The target is an ASC-1 homology (ASCH) domain-containing protein from Salinicoccus.

Target sequence: MELTMGLLDTHLNTIKSGIKTIEVRLNDEKRRKIRVGDTIRFIQVPDEAEEIRAVVKGLKVFPTFREMYENVSAEDMGAQGGSVESMVENTYEIYTPEQERKYGTLAITIKYVV

Starting minibinder, 64 residues: QSDDEFIPGFDEREEMDVSPESLARLRRMLDRRIERGASPKLIESLTRLYLQYRRRVEEELRRQ

All structures here are computed, and the effects on binding are estimates that have not been tested by experiment.

For the arginine 13 to tyrosine mutant, the predicted strength of binding shrinks relative to the starting design. Arg13, in a binder loop, forms a salt bridge with target Glu48, which the uncharged tyrosine only grazes. Binder Asp11 gains salt bridges to target Arg25, Lys30 and Arg31, but these apparently do not make up for the losses. The starting design remains the current lead.

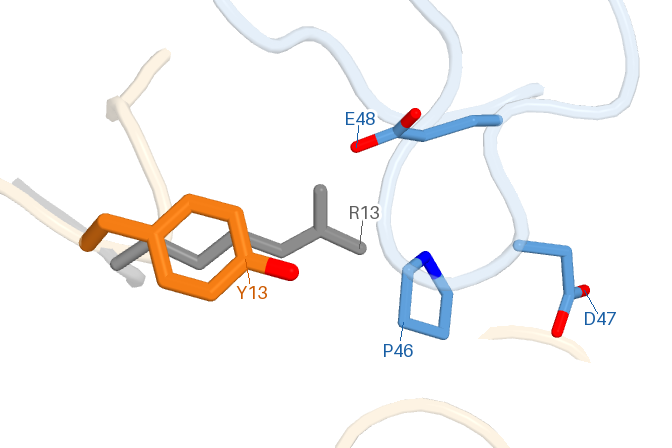
Arginine 13 to tyrosine, with the old side chain in gray, the new one in orange, and target Pro46, Asp47 and Glu48 in blue. Dashes in these pictures mark polar contacts in a single prediction; some don't hold up in repeat predictions, and the text doesn't count them.

Glutamate 15 to aspartate and leucine 49 to valine on the binder: predicted binding is up against the current lead. The shorter acid at loop position 15 keeps the salt bridges to target Arg25 and Arg31, trades a hydrogen bond to Tyr95 for one from its backbone to Gln99, and sits near the like-charged Asp28. In the binder's second helix, Val49 rests against target Val45 and Pro46, where leucine met only Pro46. Either substitution could be responsible, and both are carried forward.

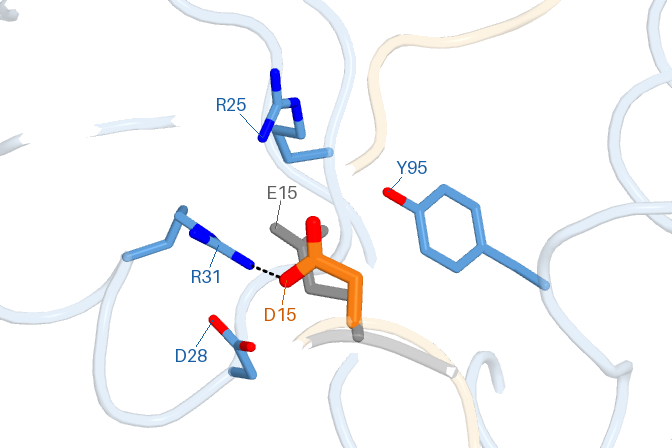
Glutamate 15 to aspartate, with target Arg25, Asp28, Arg31 and Tyr95.

Binding with proline 8 to leucine is predicted to worsen. Pro8 in the binder loop nestles among target Val24, Thr91, Ile94 and Tyr95, and leucine keeps only Thr91 and Tyr95. The compact ring probably fits this largely nonpolar site better while also restraining the loop backbone. Pro8 stays.

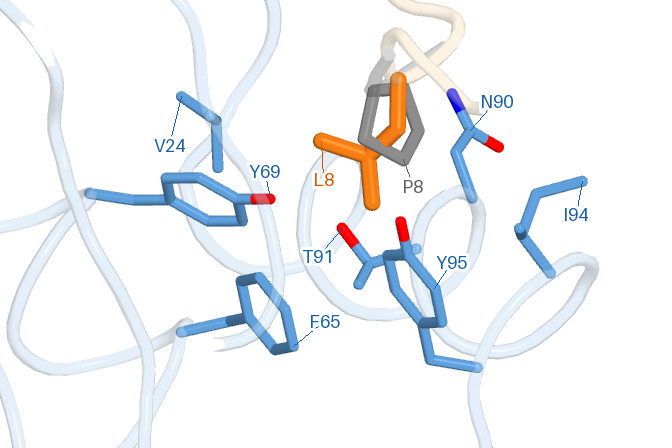
Proline 8 to leucine, with target residues including Val24, Thr91, Ile94 and Tyr95.

Our model suggests that aspartate 3 to glutamate together with valine 49 to alanine hinders recognition of the target. Binder position 3 loses its marginal contact with target Gln80. Ala49 only brushes target Pro46, so a methyl group may be too small to cover the Val45 and Pro46 surface that valine occupies. The pair is dropped.

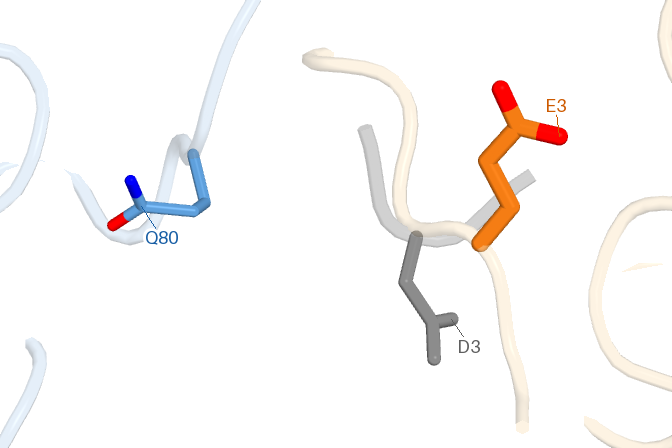
Aspartate 3 to glutamate, with target Gln80.

For the proline 8 to lysine mutant, the computed strength of binding shrinks sharply. Lysine lies against target Val24, Thr91 and Tyr95 and adds a hydrogen bond to the Val24 backbone, but misses Ile94. As with leucine, losing the ring and the Ile94 contact is a likely cost, and a charge in these nonpolar surroundings may add to it. The current lead keeps proline.

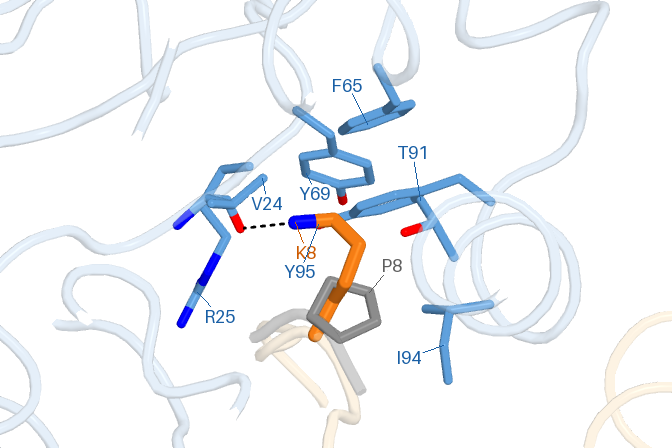
Proline 8 to lysine, with target residues including Val24, Thr91, Ile94 and Tyr95.

Aspartate 3 to glutamate and methionine 29 to alanine on the binder: modeled binding is up against the current lead. Where Asp3 skimmed target Gln80, Glu3 leans on Ser86 and hydrogen bonds through its backbone to Asn90. In the binder's first helix, Ala29 keeps methionine's contact with target Glu93 and gives up Ile94. Less bulk may let the helix settle more comfortably, though this mutant does not separate the effects. Both substitutions are kept.

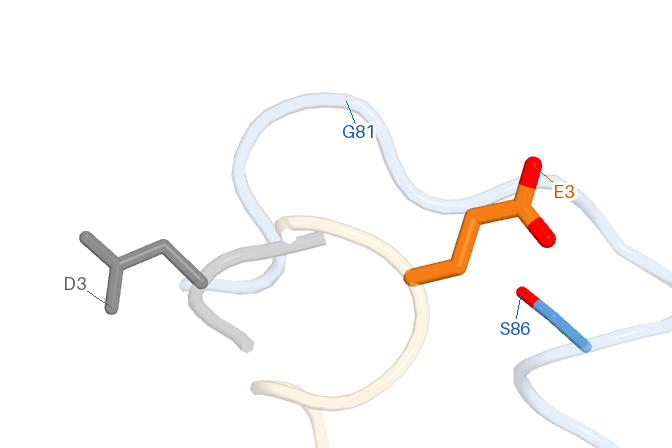
Aspartate 3 to glutamate, with the old binder laid onto the new pose beside target Gly81 and Ser86.

Binding with alanine 29 to arginine and serine 45 to methionine is expected to worsen greatly. Binder Arg29 restores a long side chain that reaches target Ile94 as well as Glu93. In the second helix, Met45 touches target Leu8 but lacks serine's hydrogen bond to Asp9. Renewed bulk, the missing bond or both could explain the drop, and neither substitution is kept.

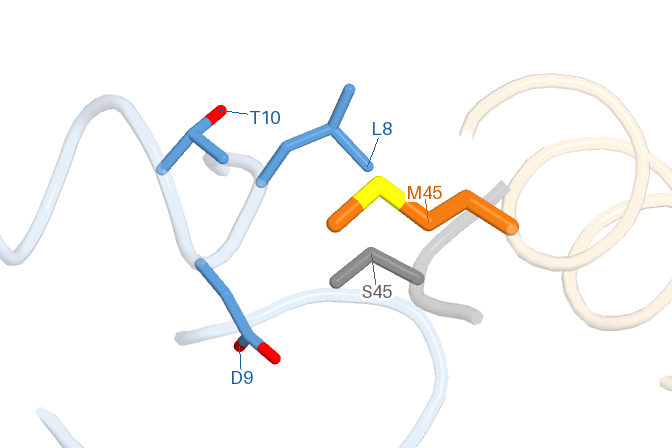
Serine 45 to methionine, with target Leu8, Asp9 and Thr10.

Our model suggests that arginine 25 to glutamate with glutamine 52 to lysine strongly hinders recognition of the target. The binder's Arg25, in the first helix, lies against target Glu93, whereas glutamate finds no lasting partner. Binder Lys52, in the second helix, preserves glutamine's contact with target Pro46 and adds a hydrogen bond to its backbone. An acid facing Glu93 is a plausible cause, although it is not tested alone. The current lead is unchanged.

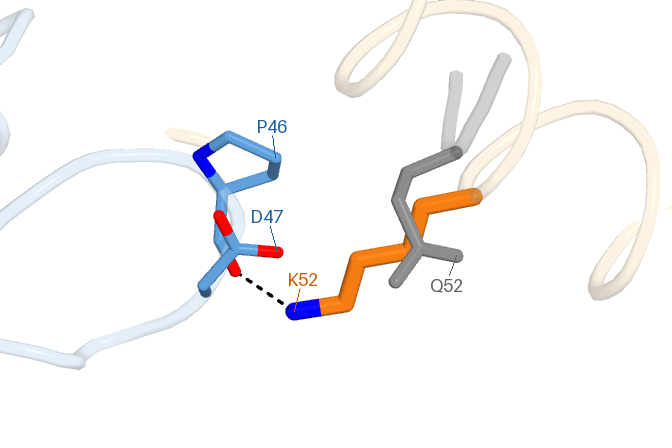
Glutamine 52 to lysine, with target Pro46 and Asp47.

For the aspartate 15 to isoleucine mutant, the predicted strength of binding grows. Binder Asp15 pairs with target Arg25 and Arg31 but lies close to Asp28, while isoleucine has no stable contact with the target. Elsewhere, binder Pro8 gains packing on target Val24, binder Gly9 gains a backbone hydrogen bond to that same residue, and binder Met16 meets target Tyr103. The benefit therefore seems indirect: removing the acid may relieve repulsion and let the loop seat better. This mutant becomes the current lead.

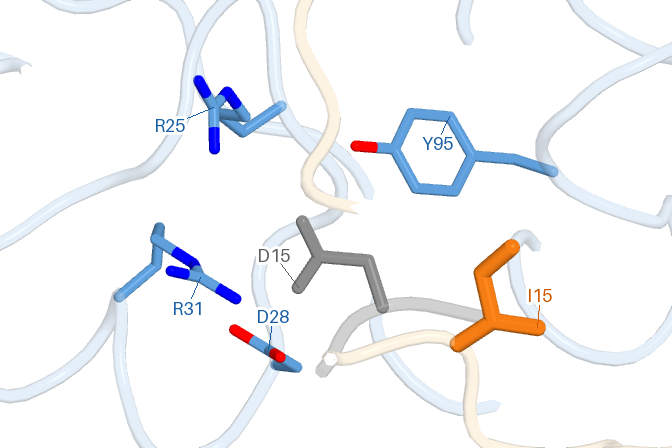
Aspartate 15 to isoleucine, with target Arg25, Asp28, Arg31 and Tyr95.

Alanine 29 to methionine and valine 49 to leucine on the binder: predicted binding is far down against the current lead. Both restore starting residues. Met29 reaches target Ile94 again, while Leu49 holds target Pro46 but loses Val45, and the salt bridge from binder Arg13 to target Glu48 disappears. The result suggests that the smaller side chain matters at one or both positions, and Ala29 and Val49 stay.

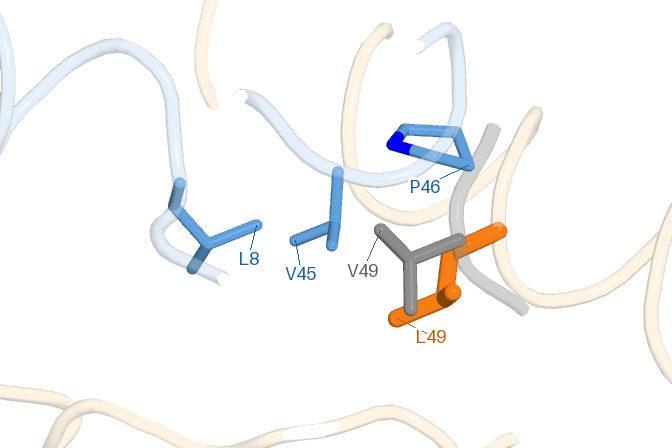
Valine 49 to leucine, with target Leu8, Val45 and Pro46.

Binding with glutamate 5 to leucine and aspartate 11 to glutamate worsens markedly in the prediction. Either residue at binder position 5 only skims target Asn90. Binder Asp11 sits against target Gly6 and Val45; the longer glutamate leaves Val45, touches Met5, hydrogen bonds to the Gly6 backbone and pairs with Lys30 and Arg31. Meanwhile, binder Gly9 loses its hydrogen bond to target Arg25, and binder Arg13 its salt bridge. The new contacts may come at the expense of the loop's fit. Both substitutions are discarded.

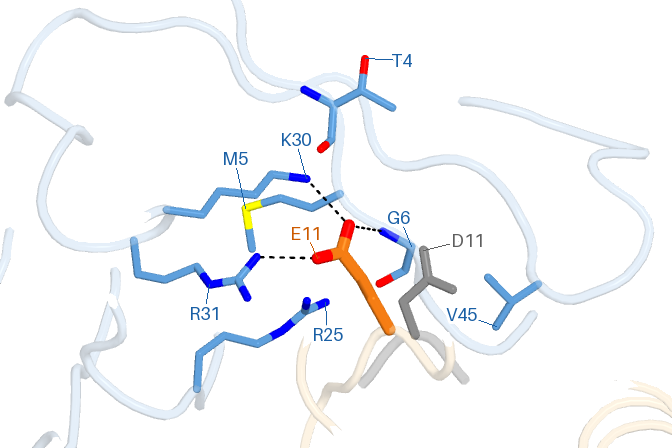
Aspartate 11 to glutamate, with target residues including Met5, Gly6, Lys30, Arg31 and Val45.

Our model suggests that glycine 9 to glutamine severely hinders recognition of the target. The backbone of binder Gly9 hydrogen bonds to target Val24, Arg25 and Tyr95. Glutamine spreads over target Gly6, Leu7, Leu8, His11 and Arg25 and bonds to the Leu8 backbone, but of the original bonds only that to Tyr95 survives. Making room for a side chain probably displaces the backbone, and Gly9 is retained.

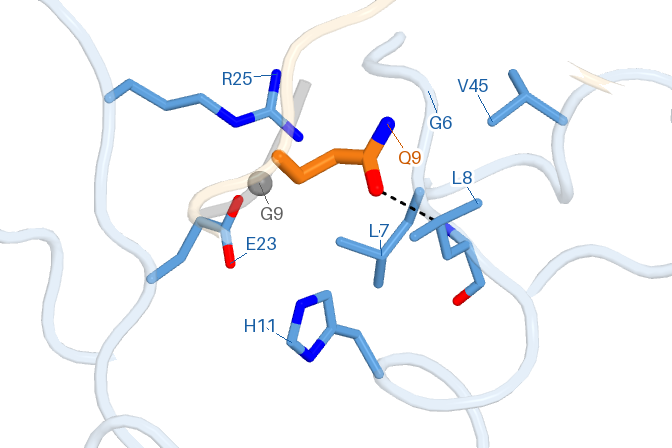
Glycine 9 to glutamine, with target residues including Gly6, Leu7, Leu8, His11 and Arg25.

For the mutant combining isoleucine 7 to valine with isoleucine 15 to aspartate, the expected strength of binding shrinks. In the binder loop, Val7 keeps isoleucine's backbone hydrogen bond to target His11 and its contact with Ile94. Binder Asp15 pairs with target Arg31 but again approaches Asp28, and binder Pro8 and Gly9 let go of target Val24. This mirrors the earlier single substitution at position 15 and points to the aspartate, without clearing valine. Both isoleucines stay.

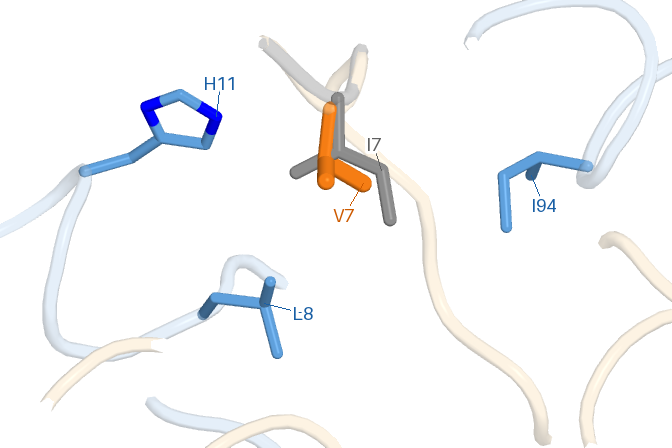
Isoleucine 7 to valine, with target Leu8, His11 and Ile94.

Glutamate 3 to aspartate on the binder: computed binding is about flat against the current lead. In that lead, Glu3 only grazes target Gln80, and aspartate makes no persistent contact. The length of this acid seems unimportant, which suggests that the earlier paired results owed more to alanine at binder positions 49 and 29. Glu3 remains.

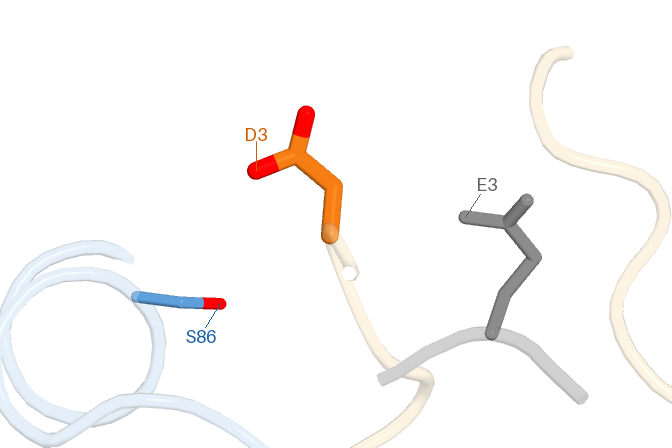
Glutamate 3 to aspartate, with the old binder laid onto the new pose beside target Ser86.

Binding with glycine 9 to aspartate and leucine 46 to valine is predicted to worsen steeply. Binder Asp9 gains a salt bridge to target Lys20 and hydrogen bonds to His11 and the Leu8 backbone, but it sits near the acidic Glu23 and forfeits glycine's bonds to Val24 and Arg25. In the second helix, position 46 loses only a faint contact with target Leu8. The resemblance to the glutamine mutant makes position 9 the likelier cause. Neither substitution is adopted.

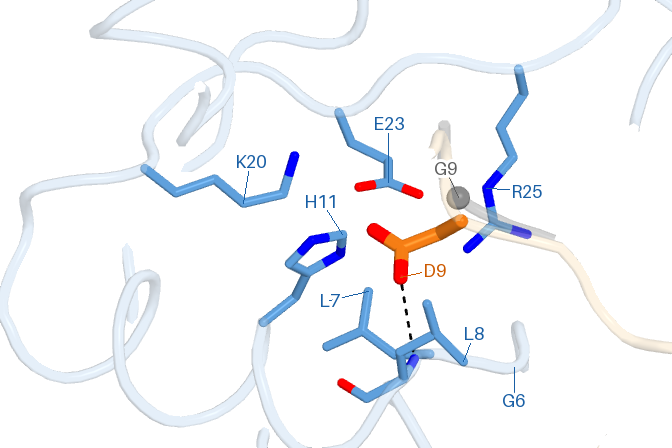
Glycine 9 to aspartate, with target residues including Leu8, His11, Lys20, Glu23 and Arg25.

Our model suggests that glutamate 12 to phenylalanine with leucine 26 to isoleucine greatly hinders recognition of the target. Binder loop position 12 goes from brushing target Pro46 to resting on Ile94, and position 26 in the first helix loses its light contact with target Glu93 and Ile94. Binder Met16, Leu42 and Val49 also part from target Tyr103, Thr10 and Val45, respectively. The binder may have shifted, but the contacts do not show which substitution is responsible. The current lead stands.

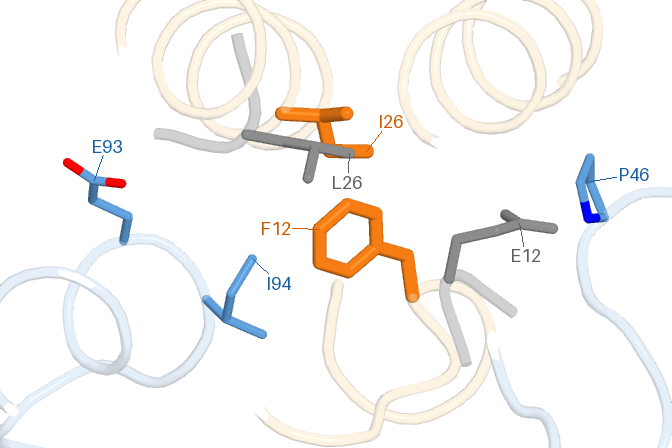
Glutamate 12 to phenylalanine and leucine 26 to isoleucine, with target Pro46, Glu93 and Ile94.

For the mutant combining glutamate 14 to valine with serine 45 to alanine, the modeled strength of binding shrinks by a wide margin. Valine in the binder loop cannot replace glutamate's salt bridges to target Lys30 and Arg31. Alanine lacks the hydroxyl that bonds to target Asp9 and scarcely reaches Leu8 and Pro46. Either polar loss could account for the result, and the pair is set aside.

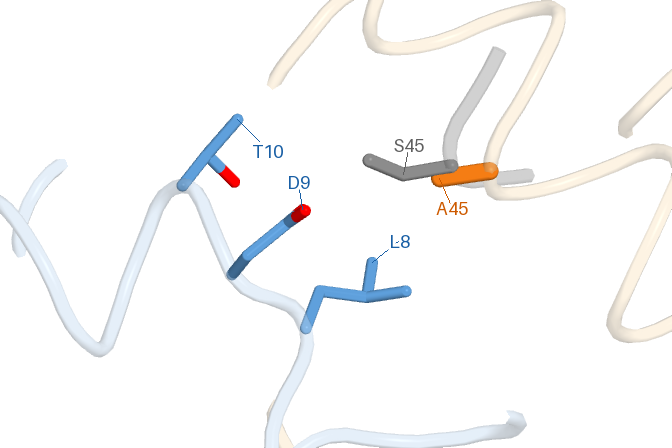
Serine 45 to alanine, with target Leu8, Asp9 and Thr10.

The best design overall carries aspartate 3 to glutamate, glutamate 15 to isoleucine, methionine 29 to alanine and leucine 49 to valine. It is predicted to bind far better than the starting design, and its interface is modeled with confidence.

Final sequence: QSEDEFIPGFDEREIMDVSPESLARLRRALDRRIERGASPKLIESLTRVYLQYRRRVEEELRRQ

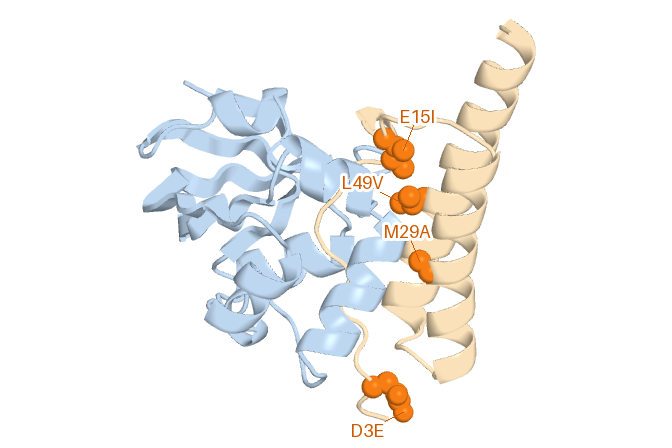
The whole final complex, with the target in pale blue, the binder in pale orange, and side chains that differ from the start as orange spheres.

The predictions favor a binder whose loop fits closely against target Val24, Thr91, Ile94 and Tyr95, with proline at position 8 for compact packing and glycine at 9 for backbone hydrogen bonds. Nearby, binder Phe6 lies on target Tyr69, Ala79 and Met87, though no mutant tests it. Further along the loop, they favor Arg13 opposite target Glu48 and isoleucine over aspartate at 15, near target Asp28. Either acid serves at binder position 3.

On the less direct evidence of paired substitutions, the predictions favor a small residue at binder position 29 and valine at 49, where it covers both target Val45 and Pro46. They also support keeping binder Asp11 short, Glu14 opposite target Lys30 and Arg31, binder Arg25 beside target Glu93, and binder Ser45 bonded to target Asp9. They disfavor replacing Pro8, adding a side chain at 9, and restoring bulk at 29 and 49. Extra contacts are a poor guide on this target: several mutants gain salt bridges or packing, disturb the loop's existing bonds, and are predicted to bind more weakly.